Side-chain changes in a minibinder against a Streptomyces protein

The target is a recombinase zinc beta ribbon domain-containing protein from Streptomyces.

Target sequence: MPEEQAGKRPEAREPLLDQCAVCGLCGEPCRYAHTAPGEPARYYCRSDCQPAVPAAELEARVGRAVMERLCTPAGLARMAAAEQLLRRLGHELPEPVPRSAAHAVRQWDLVLDEASRRSAVRESLLSVALSPSRDRPEAVRLFYAWRRPPVRLFDLE

Starting minibinder sequence: LKRLFVMTVAELAKLARVDPEVNRPIERLAREVKGAFLGEQFRLVNEVFDELNRILEARIERARQ

Predicted structure:
């Protein structure tokens, strides 16, 4: 068998926000860990500048923000153009291209596996800084550093 | 002053039908996207359009020579 047939998409083995979640107070990368065996994971400031943040909640918030970022008018236009181009040349996409941010957020929640979620994060996000919220002591504020958008094909006029 | 090239999806598809250099990245997208999930689809689409932009911009530059 050719080696190409053995190559599946690698599953994500790292926490979703590894290498991109940082403490907004000290700037250090956050550590992903469990408080104790069997307990839900959290993201920790390595210098204890702020309380640890539950990983599931943080990852869900970041996922929504990533989907919303990818589904800006420019992003949606680019995906729609790709779909139309492939369709005109007799090809099909295996999954529907998102039509809206709400649709993409639903896909994040219900369809994407960990590898796909990591790919979406890597395509759109450089880092997310975690800072304590003054309004809600249990909450965290998120400050996103987004990747620069690619040059758009449809700005040629 | 750099001017972006204007091309509709329909025009690009017509070009790809007769031009192997333009068609090659699009065929690659078609093959790779079949197994890709949403995040990978965004990456693949961005890469292909970036490549097509490079090809088309290079052709515009040569035509101006």
């Amino acid at each position: 068998m050719p080696e190409e047939q053995a190559g599946k998409r690698p599953e994500a083995r790292e926490p979703l926000l590894d290498q991109c979640a940082v403490c907004g107070l000290c700037g250090e990368p956050c550590r992903y860990a469990h408080t104790a065996p069997g307990e839900p994971a959290r993201y920790y400031c390595r210098s204890d500048c702020q309380p640890a943040v539950p990983a599931a909640e943080l990852e869900a918030r970041v996922g929504r923000a990533v989907m919303e970022r990818l589904c800006t008018p420019a992003g949606l236009a680019r995906m729609a153009a790709a779909e139309q181009l492939l369709r005109r040349l007799g090809h099909e996409l295996p999954e529907p291209v998102p039509r809206s941010a709400a649709h993409a957020v639903r896909q994040w929640d219900l369809v994407l596996d960990e590898a796909s979620r990591r790919s979406a994060v890597r395509e759109s996000l450089l880092s997310v800084a975690l800072s304590p919220s003054r309004d809600r002591p249990e909450a965290v504020r998120l400050f996103y550093a987004w990747r620069r958008p690619p040059v758009r094909l449809f700005d040629l006029e | 002053l750099k001017r972006l090239f204007v091309m509709t999806v329909a025009e690009l598809a017509k070009l790809a039908r007769v031009d192997p250099e333009v068609n090659r990245p699009i065929e690659r997208l078609a093959r790779e996207v079949k197994g890709a999930f949403l995040g990978e689809q965004f990456r693949l689409v961005n890469e292909v359009f970036d490549e097509l932009n490079r090809i088309l911009e290079a052709r515009i530059e040569r035509a101006r020579q």

All structures and binding effects described here are computed predictions, not laboratory measurements.

Trial 1 applies A10->K + K14->A to helix 1 of the starting binder, the initial reference. A10 grazes the target's R88, while K14 has no lasting target contact. Predicted affinity increases, and this variant becomes the reference. K10 lies against R88 and A14 stays clear of the target, but this trial alone cannot say which mutation helps.

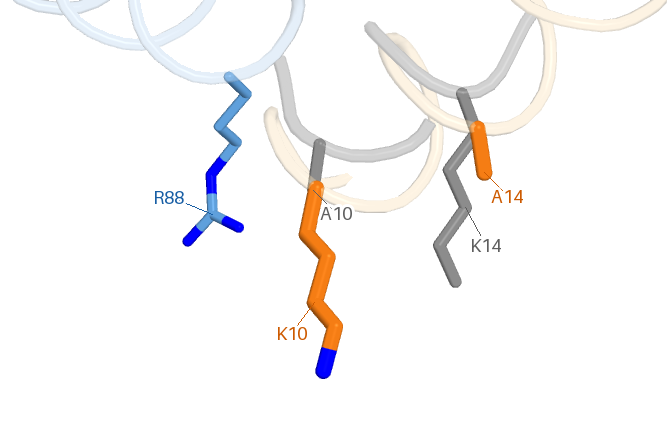
A10->K + K14->A near target R88, with old side chains in gray, new ones in orange and target residues in blue. Here and below, any dashes link polar atoms that lie close in one sampled model; the text counts only contacts that most of the models share.

Trial 2 makes the reversal K10->A, removing the lysine that rests on target R88. This is predicted to boost binding, and the reference now differs from the start only by K14->A. Alanine again just brushes R88, probably sparing the complex some repulsion between positive charges. The earlier gain therefore traces to K14->A, although no direct contact explains it.

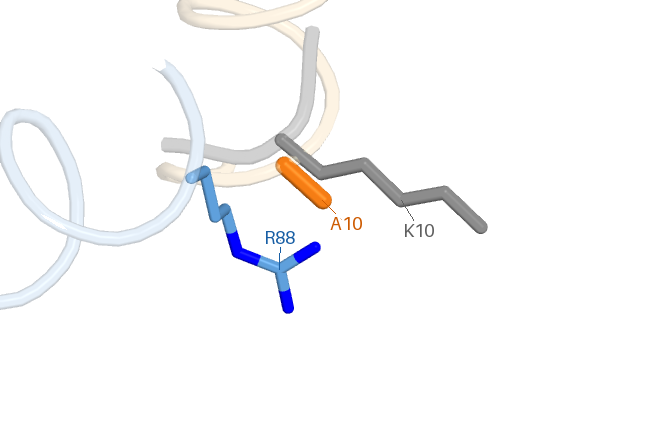
K10->A beside target R88.

Trial 3 introduces E40->N + E47->D in helix 3. E40 sits against the target's similarly charged E123, and E47 lightly touches target R148. The pair is predicted to destabilize the complex and is dropped. N40 hydrogen bonds to target S119, but the binder's G39 backbone loses its own bond to that serine, and binder K34 loses a salt bridge to target E92. These losses may outweigh any relief from charge repulsion.

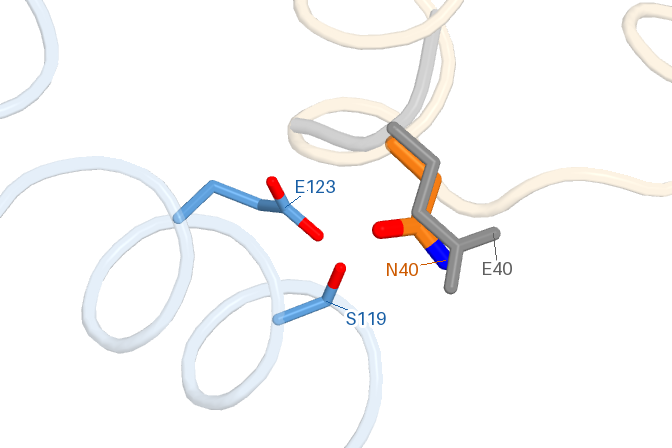
E40->N with target S119 and E123.

Trial 4 combines V9->E + E40->V. V9, in helix 1, nestles against target A81, Q84 and L85, while E40 adjoins target E123. Predicted affinity decreases, so the reference stands. V40 still meets E123, whereas E9 keeps A81 and Q84 but loses L85. A carboxylate plausibly suits this largely nonpolar patch poorly, though either mutation could be responsible.

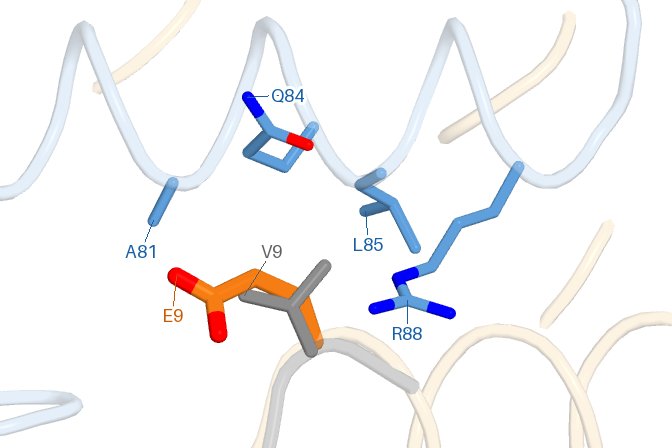
V9->E with target A81, Q84, L85 and R88.

Trial 5 tests A13->W + V33->Y. A13 in helix 1 contacts target R88 and L89, and V33 in helix 2 contacts target P94. Predicted affinity is about the same, and neither mutation is kept. W13 retains alanine's partners and Y33 shifts to target M79 and L86, while binder A16 and R17 lose their hold on L89. The large rings seem to trade one set of contacts for another.

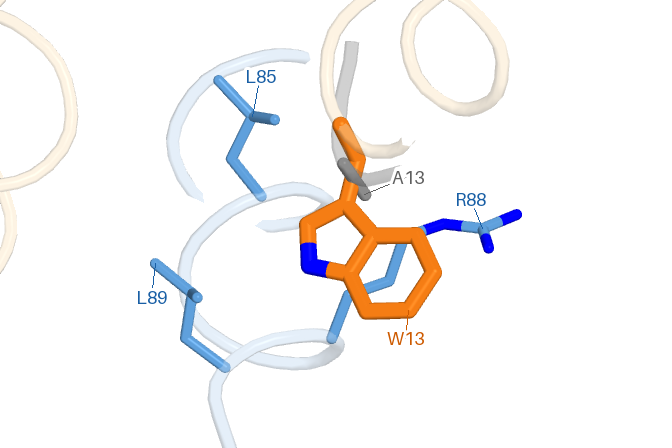
A13->W with target L85, R88 and L89.

Trial 6 makes I26->L + Q41->R. I26 in helix 2 lies across target L85 and L89, while Q41 in helix 3 skims target M79, P94, E95 and V97. Together they are predicted to diminish binding and are set aside. R41 leans on P94 and hydrogen bonds to the E95 backbone, but L26 no longer reaches L85. Isoleucine's branching may fit the leucine pair better, although its effect is not isolated.

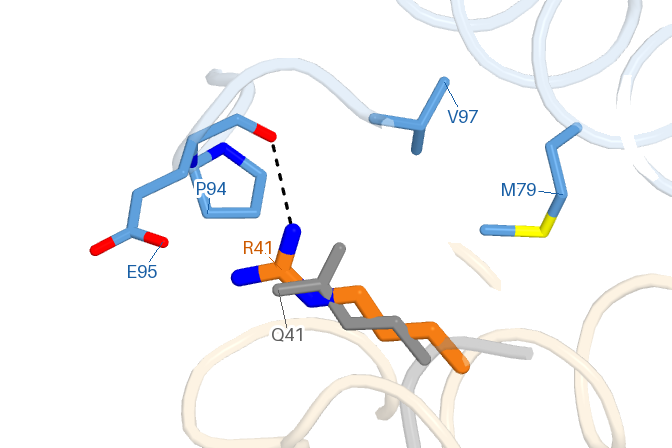
Q41->R with target M79, P94, E95 and V97.

Trial 7, F49->D, replaces a helix 3 ring that covers target R78, A81 and A82. Predicted affinity decreases sharply, and F49 stays. The aspartate turns instead to the target's R152 and L153, hydrogen bonding to their backbone. Alanines on a helix leave a shallow nonpolar surface for a large side chain to cover, and the new polar bonds probably cannot make up for exposing it.

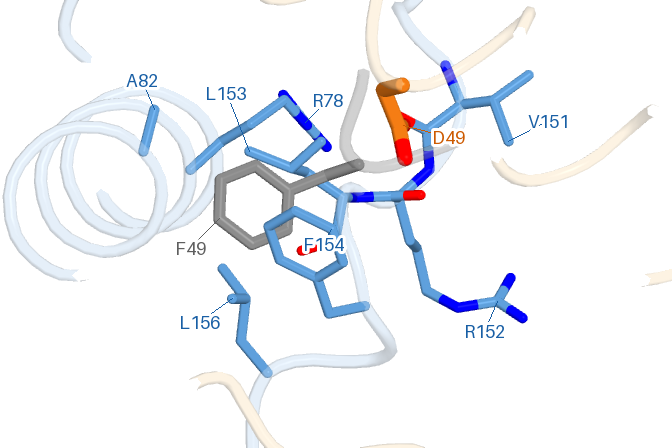
F49->D with target R78, A82, R152, L153 and their neighbors.

Trial 8 pairs K34->N + N46->Q. The binder's loop residue K34 forms a salt bridge with target E92, and N46 in helix 3 has a backbone hydrogen bond with target R78. The complex is predicted to be destabilized, leaving the reference in place. N34 loses steady contact, and Q46 only grazes target R78, R148 and V151. Either missing polar link could account for the decline.

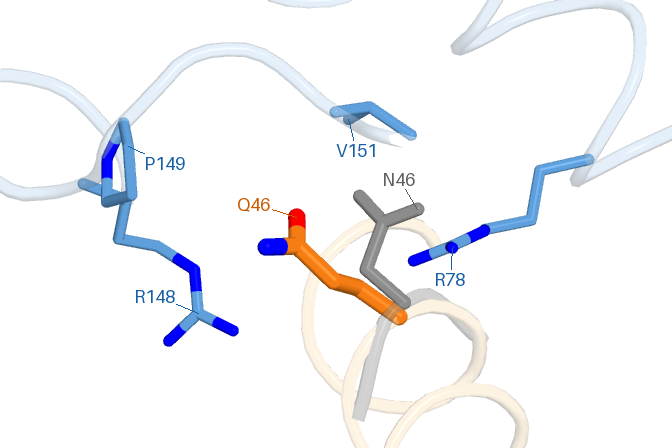
N46->Q with target R78, R148, P149 and V151.

Trial 9 makes V9->L, enlarging the side chain seated against target A81, Q84 and L85. This is predicted to diminish binding greatly, so valine is retained. Like glutamate before it, leucine loses L85, and farther away binder F37 and G39 let go of target S119. Hydrophobicity alone appears insufficient here: the site probably needs valine's compact shape for the binder to settle properly.

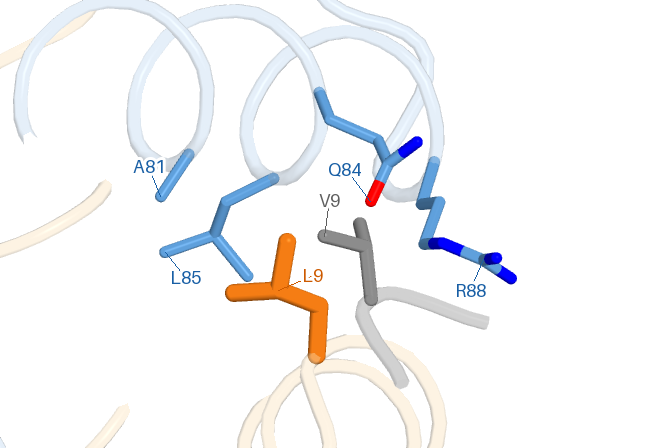
V9->L with target A81, Q84, L85 and R88.

Trial 10 places F37->R in the loop before helix 3, where phenylalanine rests on target A115 and S119. The mutation is predicted to stabilize the complex and joins K14->A in the reference. R37 keeps those partners, adds target S116 and forms a salt bridge with target D113. The binder's K2 and L4 also gain contacts, with target L153 and R78 respectively. A long, positive side chain likely suits this patch of aspartate and serines better than a nonpolar ring.

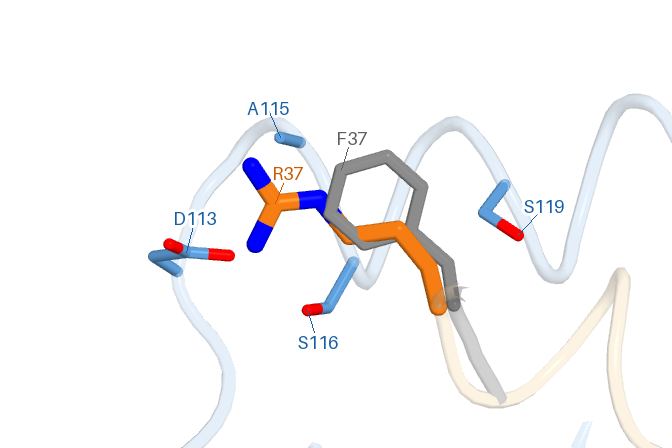
F37->R with target D113, A115, S116 and S119.

Trial 11 tries Q41->H. In this reference, Q41 lies against target M79, L93, P94 and E95 and hydrogen bonds to the E95 backbone. Predicted binding hardly changes, and glutamine stays. Histidine contacts target M79, P94 and V97 without that bond, suggesting some latitude here. Contacts made by binder K2, R3 and L4 also lapse while others form, with no evident net cost.

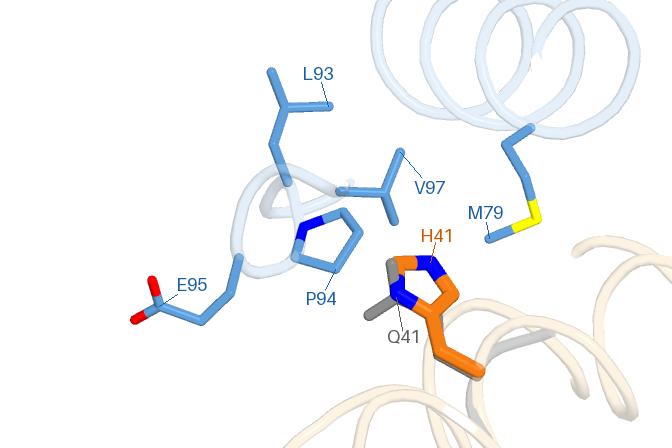
Q41->H with target M79, L93, P94, E95 and V97.

Trial 12 combines V33->A + R37->K. V33 touches target L93 and P94, while R37 pairs with target D113 and lies along A115, S116 and S119. Predicted affinity holds roughly level, and the reference is unchanged. A33 keeps only P94, and K37 only S119. The D113 salt bridge thus looks dispensable, perhaps because a positive charge in the vicinity is enough.

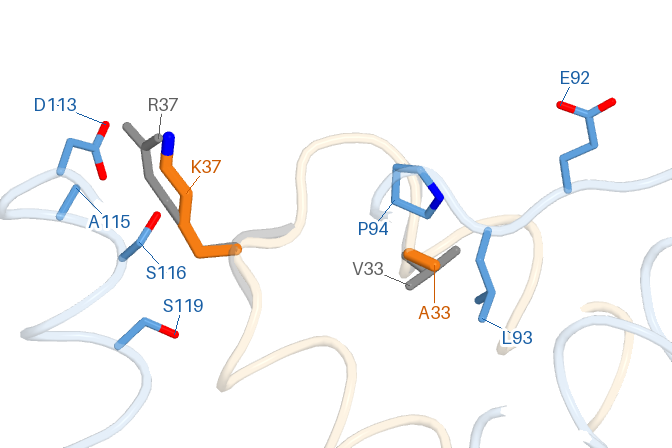
V33->A + R37->K with target L93, P94, D113, S119 and nearby residues.

Trial 13, R37->S, shortens the side chain that spans target D113, A115, S116 and S119. Predicted affinity decreases, so arginine remains. Serine touches S116 and hydrogen bonds to S119 but reaches neither D113 nor A115. Taken with phenylalanine and lysine, this suggests that the position benefits from length and positive charge more than from polarity alone.

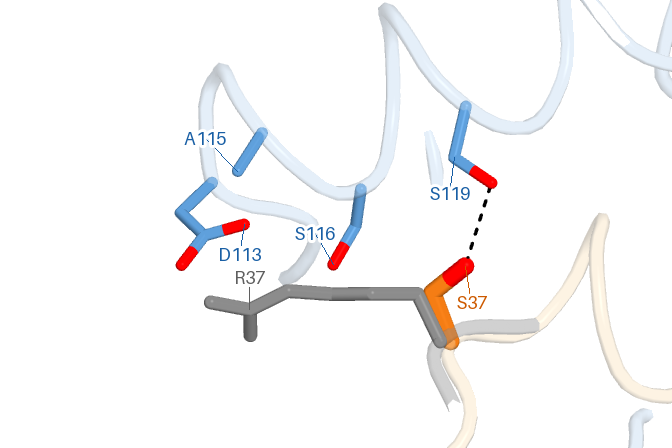
R37->S with target D113, A115, S116 and S119.

Trial 14 introduces L4->I + L38->K. L4, in the binder's N-terminal tail, sits against target R78, A81 and L153, while L38 in helix 3 brushes target M67, E95 and S119. The pair is predicted to destabilize the complex severely and is discarded. K38 gains a salt bridge to E95 and contact with target L112, but I4 disengages, as do binder K2 and R3, and binder G39 loses its bond to S119. Since tail contacts lapse harmlessly in trial 11, disturbance around K38 may contribute, though the mutations are not tested separately.

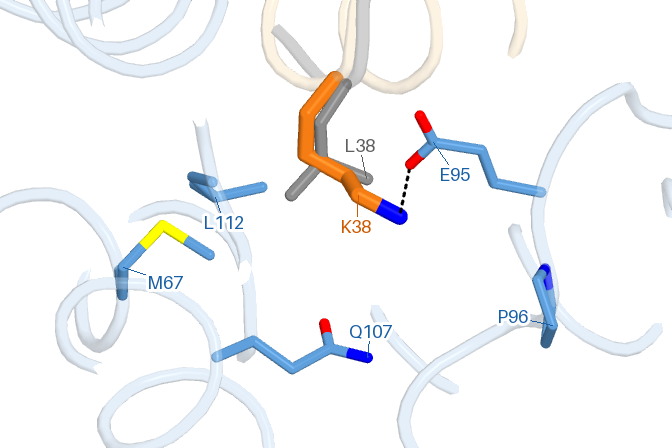
L38->K with target M67, E95, P96, Q107 and L112.

Trial 15 makes L1->A at the tip of the binder's tail, which has only glancing contact with target F154, D155 and L156. Binding is predicted to be essentially unaffected, and the mutation is not adopted. Alanine has no persistent partner, so this leucine probably contributes little.

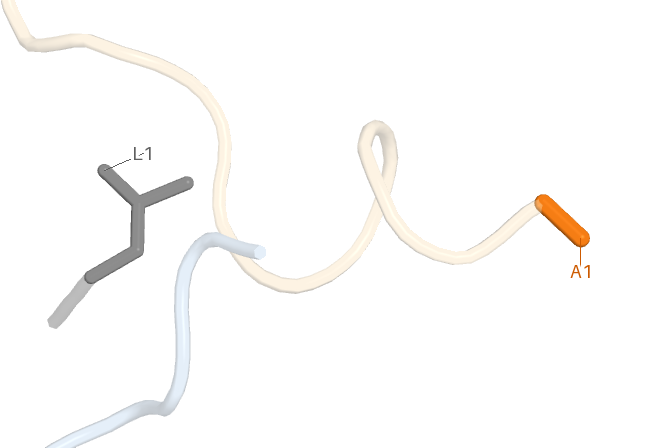
L1->A, with the old binder laid onto the new pose and no target residue close enough to draw.

Trial 16 tests L12->M, where helix 1 meets target L85. There is little change in predicted affinity, and the reference keeps leucine. Methionine preserves the L85 contact, suggesting that a flexible nonpolar side chain of similar size can do the same job.

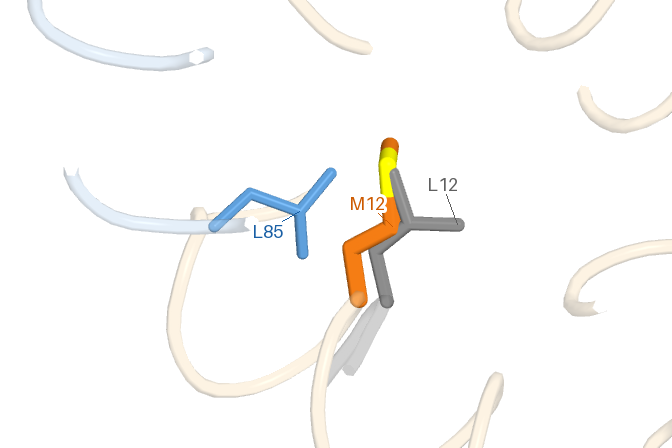
L12->M beside target L85.

Trial 17, F42->L, replaces a helix 3 ring lodged against target L70, C71 and M79. Predicted affinity decreases steeply, and F42 is retained. Leucine holds L70 and M79 but loses C71, and binder K2 and R3 lose their contacts too. The smaller side chain likely underfills this hydrophobic site.

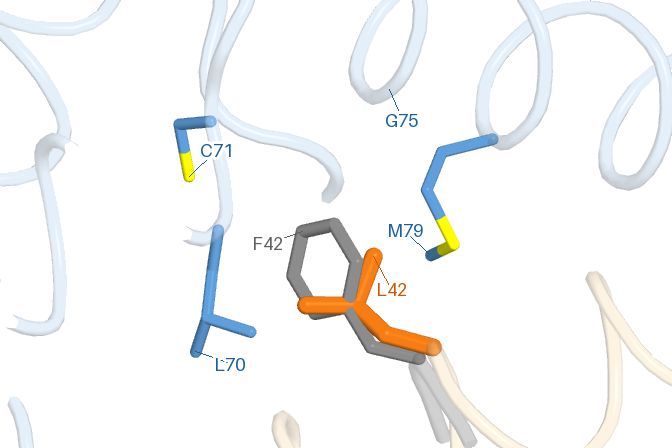
F42->L with target L70, C71, G75 and M79.

Trial 18 tries F42->I at the same contact with target L70, C71 and M79. It is predicted to diminish binding, less drastically than leucine, and is not kept. Isoleucine also misses C71, supporting the idea that the site favors a ring's reach. The contacts do not explain why it fares better than leucine.

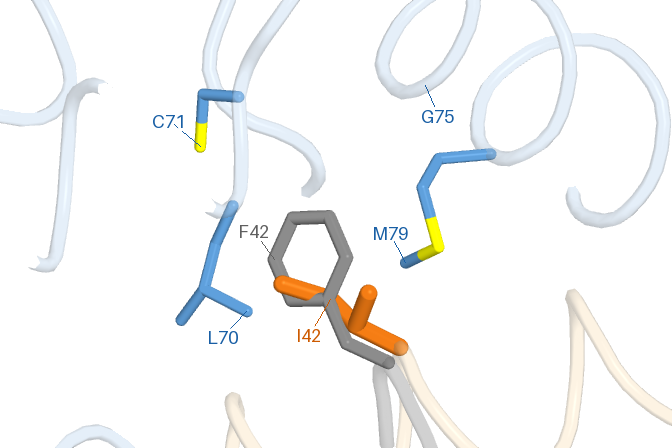
F42->I with target L70, C71, G75 and M79.

The best design overall is the reference from trial 10, carrying K14->A + F37->R, with a predicted affinity far above that of the start and a confidently modelled interface.

Its sequence: LKRLFVMTVAELAALARVDPEVNRPIERLAREVKGARLGEQFRLVNEVFDELNRILEARIERARQ

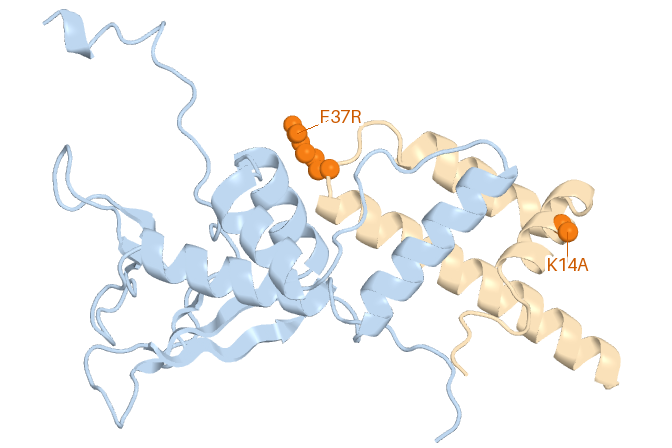
The whole final complex, with the target in pale blue, the binder in pale orange and the side chains from K14->A + F37->R as orange spheres.

The predictions favor a binder that closely fits the target's nonpolar helical surface, from L70 and C71 through M79, A81 and A82 to L85 and L89. On the binder, this means aromatic rings at 42 and 49, a compact valine at 9 and probably isoleucine at 26. At the edge, they favor a long, positive side chain at binder position 37, near target D113, and alanine over lysine at binder positions 10 and 14. Binder positions 1, 12, 13, 33 and 41 tolerate some variation.

The changes to avoid are smaller aliphatic residues at 42, aspartate at 49, leucine at 9, serine at 37 and the pair L4->I + L38->K. The backbone hydrogen bond from binder G39 to target S119 also seems worth preserving, as it disappears in many variants with lower predicted affinity. A new hydrogen bond or salt bridge is not expected to help when it comes at the expense of the nonpolar fit.